The target is a CUB domain-containing protein from Caenorhabditis, and the binder is a minibinder of 67 residues.

Target sequence: MMWWKLAVFAAAVFLTETEASTCTCYESGNYTGRSAPISNPYNPDGFSPCYAAPCSYVAYSGDENHIWTRLTFHWGTTTNSGGLIKIFDGTDITGTPIILLNEGENVLSGSTKSQIKSTSSRVTITYSQTGTDSNVFYGVMKAIPPQ

Starting binder, our first parent: GMTKREKVHLYALRYFMRAGRAMLAAGRKLSPEELESQKELIRELARESGAEEEAEAFIRELEAEAA

Co-folded model of the target and the binder:
């Protein structure tokens, strides 16, 4: 009798673990390409945004002769959840980010933040928030030759 | 079938357009700089997801409201 209750409990725990994987950071792990997207976490089974924070990934240009710049970034929906985007030069996130965006802060083409350049062919992009409501945002950064 | 990368770009595009339409319905105006920046971003999302026709239709809405 007790063993059947333990089996049911174990199945319930397993289902909880499955639900924990339903909201996924965009570009988990490493990304390689000339155009690095920055997007809210998503629910792969649905169309609704969700939250999984903190999220982090490294964008590699695919070529040591290409560095990152030309950020454009827009919020579609904000939820007053303390959304925070940081972009670090290289792979070390313990230092000062080269770009920091608070929730609601857009980056227009040609603006000061859009012109910031990495020195490395890699940047690390992080997203965090303090609240649990999902934001909707999208940005892109381009890898170009440094000259 | 669509890759995960393509799906994420399509979802972002459609959420962004939904929020943008709500913004336009509320009477917010875009500066010329904002309009061009948004068009560039929308086109990038569309290219990555294959939804170019949808995106160009929305860009025409943005342009009409900015006029």
């Amino acid at each position: 009798m007790m063993w059947w209750k333990l089996a049911v409990f174990a199945a319930a725990v397993f289902l909880t673990e499955t639900e924990a994987s339903t909201c996924t950071c965009y570009e988990s792990g490493n990304y390689t390409g000339r155009s690095a997207p920055i997007s809210n976490p998503y629910n792969p089974d649905g169309f609704s945004p969700c939250y999984a924070a903190p999220c982090s990934y490294v964008a590699y240009s695919g070529d040591e002769n290409h560095i990152w710049t030309r950020l454009t970034f827009h919020w579609g929906t904000t939820t007053n959840s303390g959304g925070l985007i940081k972009i670090f030069d290289g792979t070390d996130i313990t230092g000062t980010p080269i770009i920091l965006l608070n929730e609601g802060e857009n980056v227009l083409s040609g603006s000061t933040k859009s012109q910031i350049k990495s020195t490395s062919s890699r940047v690390t992009i992080t997203y965090s928030q303090t609240g649990t409501d999902s934001n909707v945002f999208y940005g892109v950064m381009k890898a170009i030759p440094p000259q | 079938g669509m890759t995960k990368r393509e799906k994420v770009h399509l979802y972002a595009l459609r959420y962004f357009m939904r929020a943008g339409r709500a913004m336009l319905a509320a009477g917010r105006k875009l500066s010329p700089e904002e309009l061009e920046s948004q068009k560039e971003l929308i086109r990038e999302l569309a290219r990555e997801s294959g939804a170019e026709e949808e995106a160009e239709a929305f860009i025409r809405e943005l342009e009409a409201e900015a006029a």

Nobody has measured any of this: the structures and the binding outcomes are all computed predictions.

## Round 1: positions 14, 15 and 41

We begin with three changes to the binder: Arg14Leu and Tyr15Glu on the first helix, and Leu41Tyr on the second. What do the old residues touch? We can't say, because the parent has no reliably predicted placement on the target.

Together, the changes are predicted to be harmful, and the parent stays. The new version has no dependable placement either, so the contacts can't explain the result or tell us which change matters.

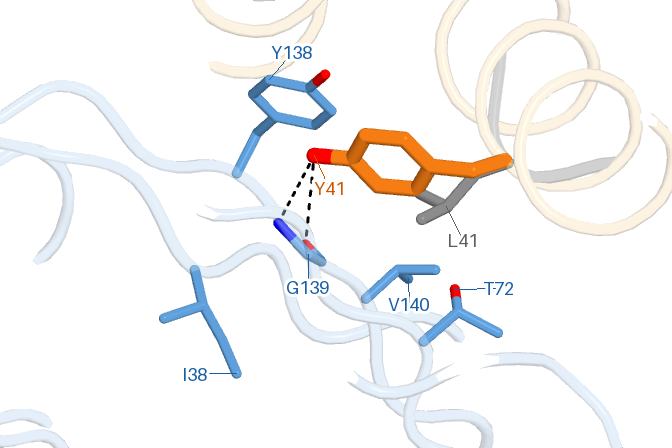
Leu41Tyr on the binder, old side chain in gray and new one in orange, with the target's Ile38, Thr72, Tyr138, Gly139 and Val140 in blue. Here and below, any dashes link polar atoms that lie close in one sampled model; the description keeps to bonds found in a majority of the models.

## Round 2: positions 5, 8 and 36

From the same parent, we try Arg5Phe and Val8Gln on helix 1, with Glu36Arg on helix 2. The old contacts are still unknown. Notice the variety: one charge becomes an aromatic ring, one nonpolar residue becomes polar, and one charge flips.

Predicted binding is stronger, and this trio becomes the new parent. Now a usable pose appears. Phe5 sits against the target's Tyr31, Gln8 lies loosely near Tyr26, Glu27 and Tyr31, and the side chain of Arg36 hydrogen-bonds to the backbone of Ser109. An aromatic residue plausibly suits a tyrosine-rich patch, but the three changes share the credit.

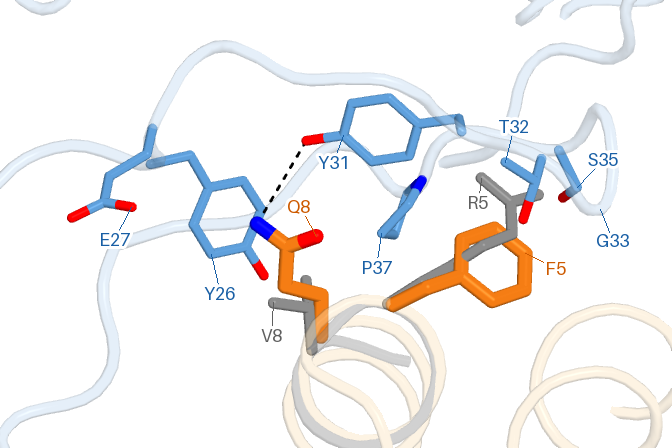
Val8Gln and Arg5Phe on the binder, near the target's Tyr26, Glu27, Tyr31, Thr32, Gly33, Ser35 and Pro37.

## Round 3: positions 4, 16 and 44

Next come Lys4Tyr, Phe16Trp and Glu44Arg. In the parent, Lys4 forms a salt bridge with the target's Glu27, and Phe16 packs against Tyr138. Over on helix 2, Glu44 hydrogen-bonds to Ser35, lies against Val140 and pairs with the positive Lys142.

The set is computed to be strongly unfavorable, so the parent holds. The predicted placement is no longer trustworthy, and no new contacts can be read. One likely contributor is charge: Lys4Tyr gives up a positive partner for Glu27, while Glu44Arg brings a positive charge towards Lys142. The trial can't separate these from the larger ring at 16.

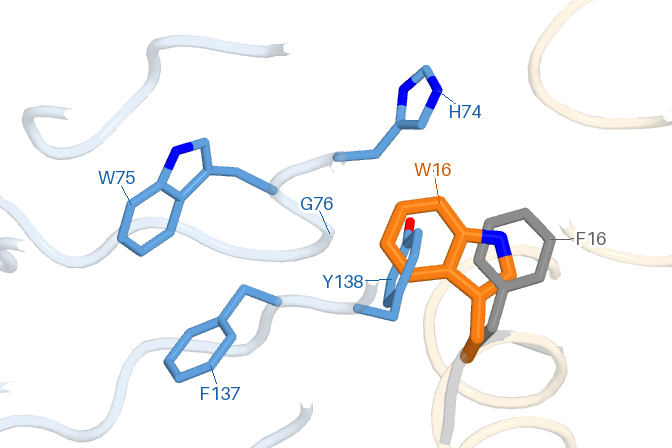
Phe16Trp on the binder, with the target's His74, Trp75, Gly76, Phe137 and Tyr138.

## Round 4: positions 8, 34 and 36

Here we have Gln8Val, Glu34Gln and Arg36Glu. The first and last restore the starting residues. In the parent, Gln8 has its light contacts with Tyr26, Glu27 and Tyr31, Glu34 grazes His74 and Leu108, and Arg36 holds the backbone of Ser109.

Predicted binding is much weaker, and we keep the parent. Again there is no reliable pose to inspect. Losing the arginine's hydrogen bond may be part of it, though the three changes can't be untangled.

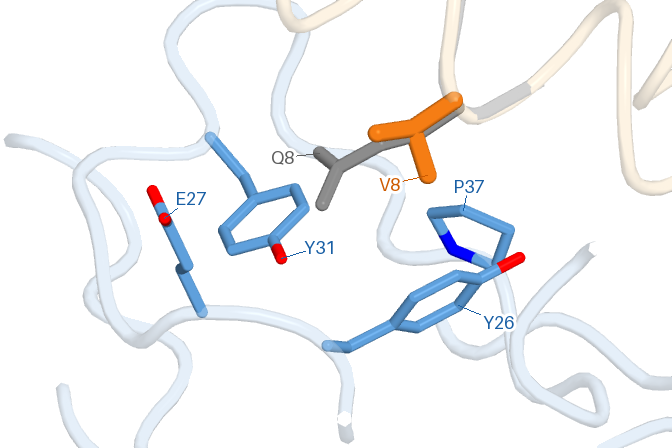
Gln8Val on the binder, with the target's Tyr26, Glu27, Tyr31 and Pro37.

## Round 5: positions 11 and 12

Back to helix 1, with Tyr11Arg and Ala12Val. Tyr11 stacks up against the target's Tyr42, while the small Ala12 makes only slight contact with Tyr26 and Ser39.

The pair is predicted to be helpful and becomes the parent. Arg11 keeps its packing on Tyr42 and adds a hydrogen bond to it. Val12 now packs against Tyr26, Pro37 and Ser39, as a bigger nonpolar side chain plausibly would. Elsewhere, Phe5 reaches Ser35, and Tyr15 gains a hydrogen bond to Asn40 and packing on Phe47. Which change does more is unknown.

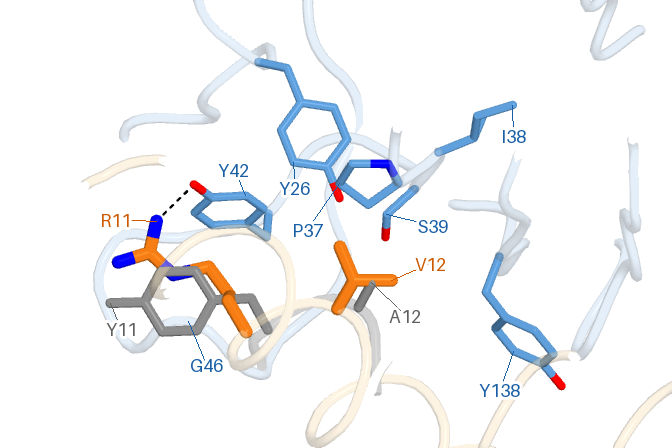
Tyr11Arg and Ala12Val on the binder, with the target's Tyr26, Pro37, Ile38, Ser39, Tyr42, Gly46 and Tyr138.

## Round 6: position 8 alone

Now a clean test: Gln8Val by itself. In this parent, Gln8 packs against Tyr31.

The change is computed to be unfavorable, and the parent stays. Val8 finds Tyr26 instead, so the local exchange looks fairly even. Farther away, Phe5 loses Ser35 and the binder's Glu40 loses its packing on Ser109. Valine also gives up glutamine's polar group, which may matter beside tyrosines, but the contacts don't settle it.

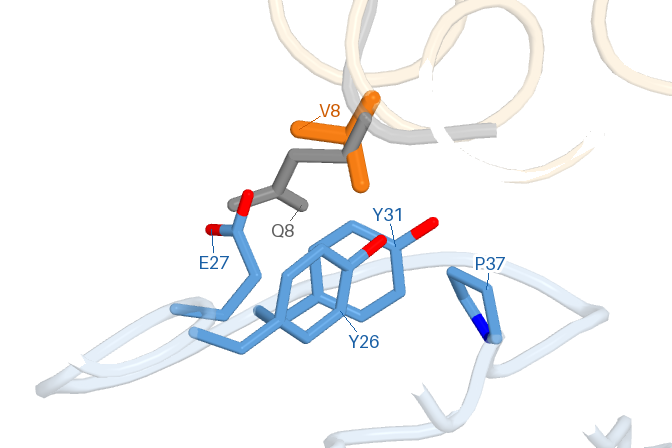
Gln8Val as a single change on the binder, with the target's Tyr26, Glu27, Tyr31 and Pro37.

## Round 7: positions 8, 15 and 36

We combine Gln8Asn, Tyr15Trp and Arg36Gln. Gln8 still leans on Tyr31. Tyr15 hydrogen-bonds to Asn40 and packs on Asn40, Phe47, Pro49 and Val136. Arg36 still holds the backbone of Ser109.

Predicted binding is weaker, so the parent survives. Asn8 gains a hydrogen bond to Tyr26, and Trp15 packs on Phe47, Ser48, Pro49 and Val136, but loses Asn40. Gln36 has no lasting contact with the target, perhaps because it is shorter than arginine and uncharged. The blame remains shared.

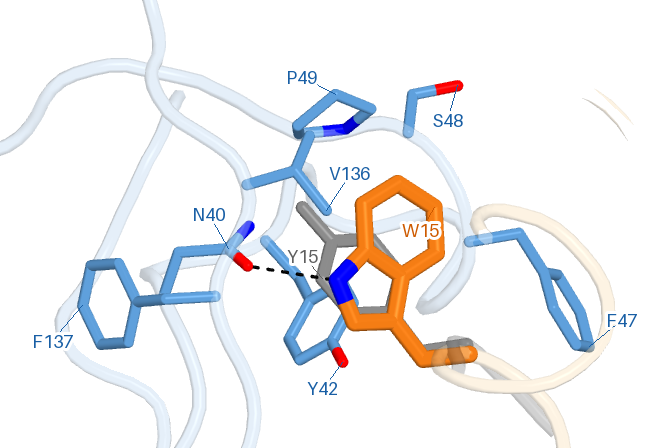
Tyr15Trp on the binder, with the target's Asn40, Tyr42, Phe47, Ser48, Pro49, Val136 and Phe137.

## Round 8: position 15 alone

Consider Tyr15Glu, this time on its own. It would trade away the tyrosine we have just described, with its hydrogen bond to Asn40 and its broad packing. Would you make that trade?

It is predicted to be helpful, and Glu15 enters the parent. Yet Glu15 itself packs only on Val136. The whole binder shifts: Gln8 now hydrogen-bonds to the backbone of Asn40 and packs on Tyr42, and Phe5 moves onto Tyr26, leaving Gly33 and Ser35. His9 loses a hydrogen bond to Ser35. The gain may come from the new placement more than from Glu15's own contacts.

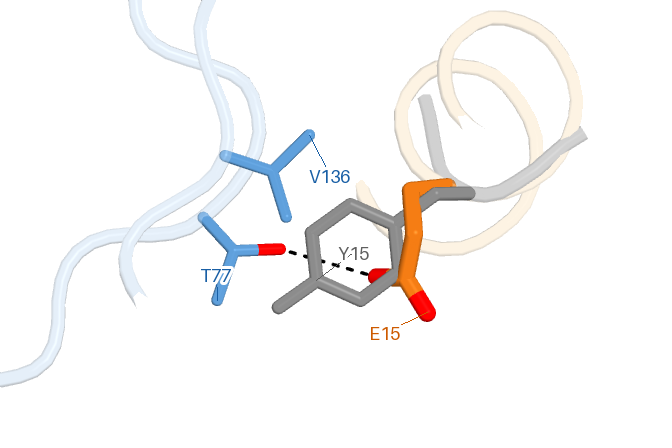
Tyr15Glu on the binder, with the target's Thr77 and Val136.

## Round 9: positions 8 and 41

The next pair is Gln8Asp and Leu41Gln. Gln8 has its new hydrogen bond to the backbone of Asn40 and its packing on Tyr42. Leu41 sits on the target's strands, against Thr72, His74 and Tyr138.

This is computed to be highly unfavorable; the parent remains. Asp8 merely grazes Tyr31 and Pro37. Gln41 does hydrogen-bond to the backbone of Tyr138, but it gives up the leucine's packing. The pose shifts too, and His9 loses a hydrogen bond to Tyr26. A polar side chain is probably a poor stand-in for leucine here, though Gln8Asp clouds the test.

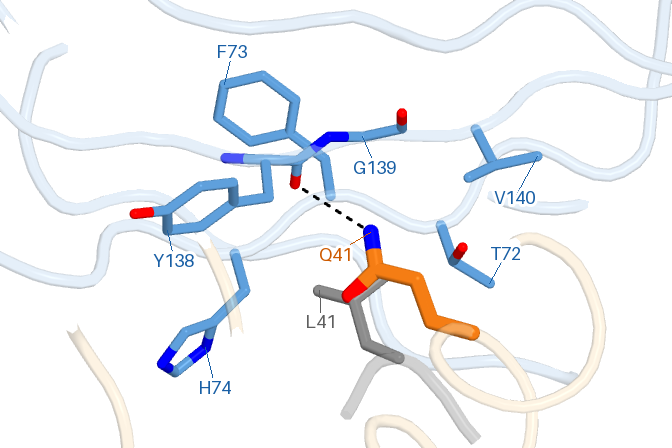
Leu41Gln on the binder, with the target's Thr72, Phe73, His74, Tyr138, Gly139 and Val140.

## Round 10: positions 16 and 36

We try Phe16Tyr with Arg36Gln. Phe16 is well buried among His74, Trp75, Gly76, Val136, Phe137 and Tyr138, and Arg36 keeps its hold on the backbone of Ser109.

The pair is predicted to be harmful, and we return to the parent. Tyr16 keeps only Tyr138, and Gln36 again lacks a steady partner. In the shifted pose, the binder's Arg47 also comes close to Lys142, like charge facing like. Tyrosine's added polar group may fit poorly in Phe16's pocket, but the loss of Arg36 could matter as well.

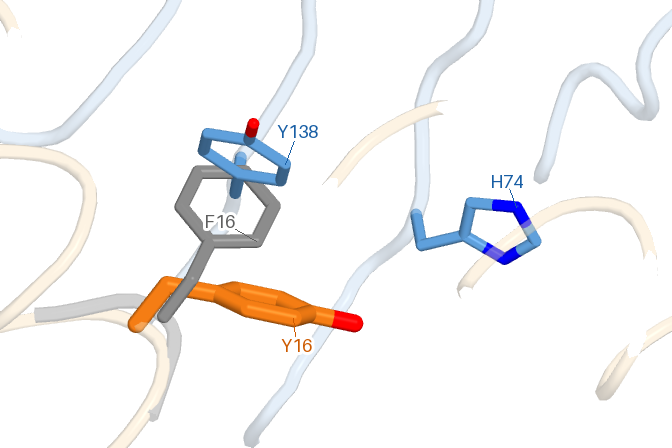
Phe16Tyr on the binder, with the target's His74 and Tyr138.

## Round 11: positions 37, 40 and 45

Helix 2 takes three changes: Ser37Met, Glu40Lys and Leu45Phe. Ser37 hydrogen-bonds to His74 and to the backbone of Ser109, and packs on Leu108 and Ser109. Glu40 hydrogen-bonds to Ser109, and Leu45 packs on Tyr138.

Predicted binding is far weaker, and the parent is unchanged. No reliable pose survives. Methionine can't replace serine's side-chain hydrogen bonds, a plausible part of the loss, but the trio can't be divided.

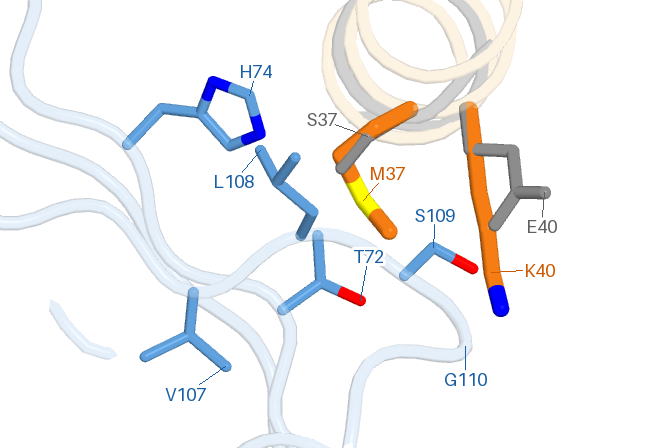
Ser37Met and Glu40Lys on the binder, with the target's Thr72, His74, Val107, Leu108, Ser109 and Gly110.

## Round 12: position 41 alone

Leu41His now stands alone. As before, the leucine packs on Thr72, His74 and Tyr138.

The single change is predicted to be severely harmful, so Leu41 stays. His41 touches Thr72, Tyr138, Gly139 and Val140, but no longer His74. The shifted pose even gains a salt bridge between Lys4 and Glu27, yet Gln8 loses its hydrogen bond to Asn40's backbone and His9 loses Tyr26 and Tyr138. Histidine's more polar ring is a likely mismatch for the leucine's site.

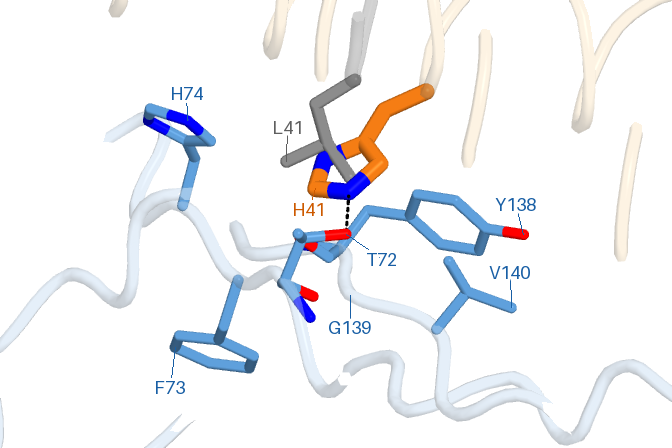
Leu41His on the binder, with the target's Thr72, Phe73, His74, Tyr138, Gly139 and Val140.

## Round 13: positions 4 and 45

Two changes again: Lys4Glu and Leu45Met. Lys4 now lies against Tyr42 and Pro44, and Leu45 against Tyr138.

Together they are computed to be favorable, giving us a new parent. Glu4 hydrogen-bonds to Tyr42 while still packing on it; Met45 keeps Tyr138. The added hydrogen bond is a reasonable explanation, but Met45 hasn't been tested separately.

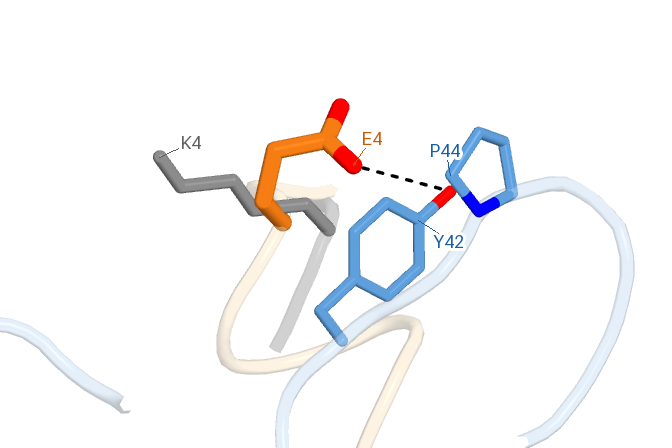
Lys4Glu on the binder, with the target's Tyr42 and Pro44.

## Round 14: positions 15 and 41

Now two modest-looking changes, Glu15Asp and Leu41Met. Glu15 packs on Phe47 and Val136, and Leu41 on Thr72, Phe73, His74, Tyr138 and Gly139.

Predicted binding is much weaker, and the parent stands. Asp15 only brushes Ser39 and Phe47, consistent with its shorter side chain. Met41 loses Phe73 and Gly139. The pose moves, costing Phe5 its contacts with Tyr26 and Pro37, and Gln8 a hydrogen bond to the backbone of Pro41. We can't tell which change drives this.

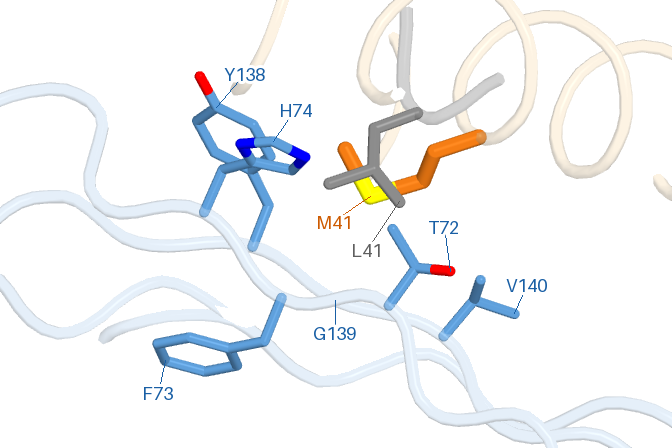
Leu41Met on the binder, with the target's Thr72, Phe73, His74, Tyr138, Gly139 and Val140.

## Round 15: positions 15 and 44

Two acids become bases: Glu15Arg and Glu44Arg. Glu15 still packs on Phe47 and Val136, while Glu44 pairs with Lys142.

The double reversal is predicted to be very harmful, and the parent is kept. Arg15 moves to Tyr42. Arg44 hydrogen-bonds to Ser35 but gives up the salt bridge, and a positive charge near Lys142 is a likely penalty. Gln8 also loses Tyr42 and the backbone of Pro41 as the pose shifts.

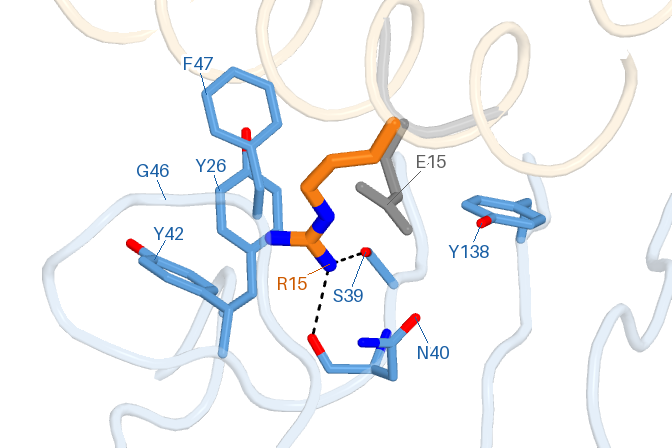
Glu15Arg on the binder, with the target's Tyr26, Ser39, Asn40, Tyr42, Gly46, Phe47 and Tyr138.

## Round 16: position 34 alone

Finally, Glu34Ala. The glutamate packs on Leu108 at the edge of helix 2's contacts.

The change is predicted to be harmless, with binding about the same, so the parent keeps Glu34. Ala34 still lightly meets His74 and Leu108. The glutamate's charge seems to contribute little here.

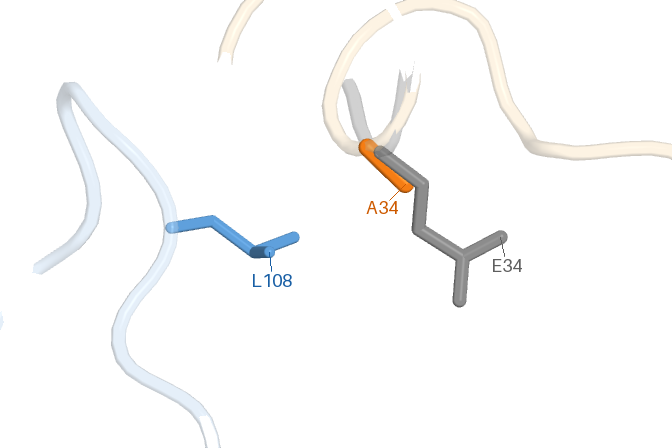
Glu34Ala on the binder, with the target's Leu108.

## Where we end up

The best design is the parent from round 13, predicted to bind far better than the start. It carries Lys4Glu, Arg5Phe, Val8Gln, Tyr11Arg, Ala12Val, Tyr15Glu, Glu36Arg and Leu45Met.

Best design: GMTEFEKQHLRVLREFMRAGRAMLAAGRKLSPEELRSQKELIREMARESGAEEEAEAFIRELEAEAA

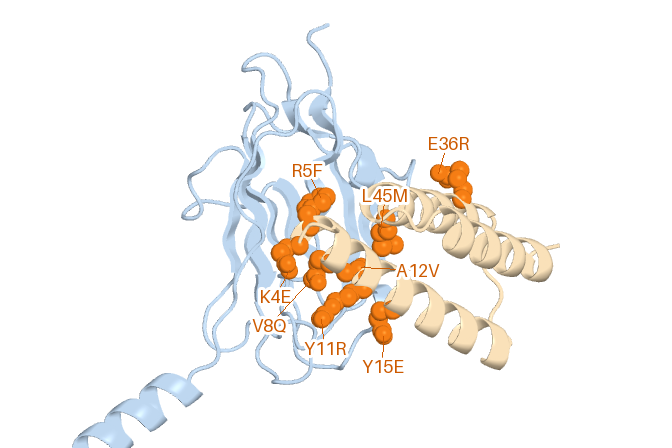
The whole complex, target in pale blue and binder in pale orange, with the side chains changed from the start shown as orange spheres.

So what does this target want from a binder? The predictions favor a nonpolar core facing its strands. Leucine at 41 is the firmest lesson, since histidine alone is very costly; glutamine and methionine also fail, but in company. Keep phenylalanine at 16, where tryptophan and tyrosine both appear in losing combinations.

Around that core, the predictions favor well-placed polar groups. Glutamine at 8 beats valine in a direct test, and asparagine and aspartate fare no better in mixed trials. Glutamate at 15 beats tyrosine directly, though its contacts don't fully say why. On helix 2, keep Arg36 for Ser109's backbone, Ser37 and Glu40 for the His74 and Ser109 region, and Glu44 opposite Lys142; the support for these comes from combined changes. Phe5, Arg11, Val12 and Glu4 also arrive in winning groups, so their separate worth is open. Position 34 looks tolerant of alanine.

What to avoid? Polar replacements at 41, and, more tentatively, positive charge near Lys142 and the loss of Arg36. And watch the whole pose: a small change at one position often goes with altered contacts far from it.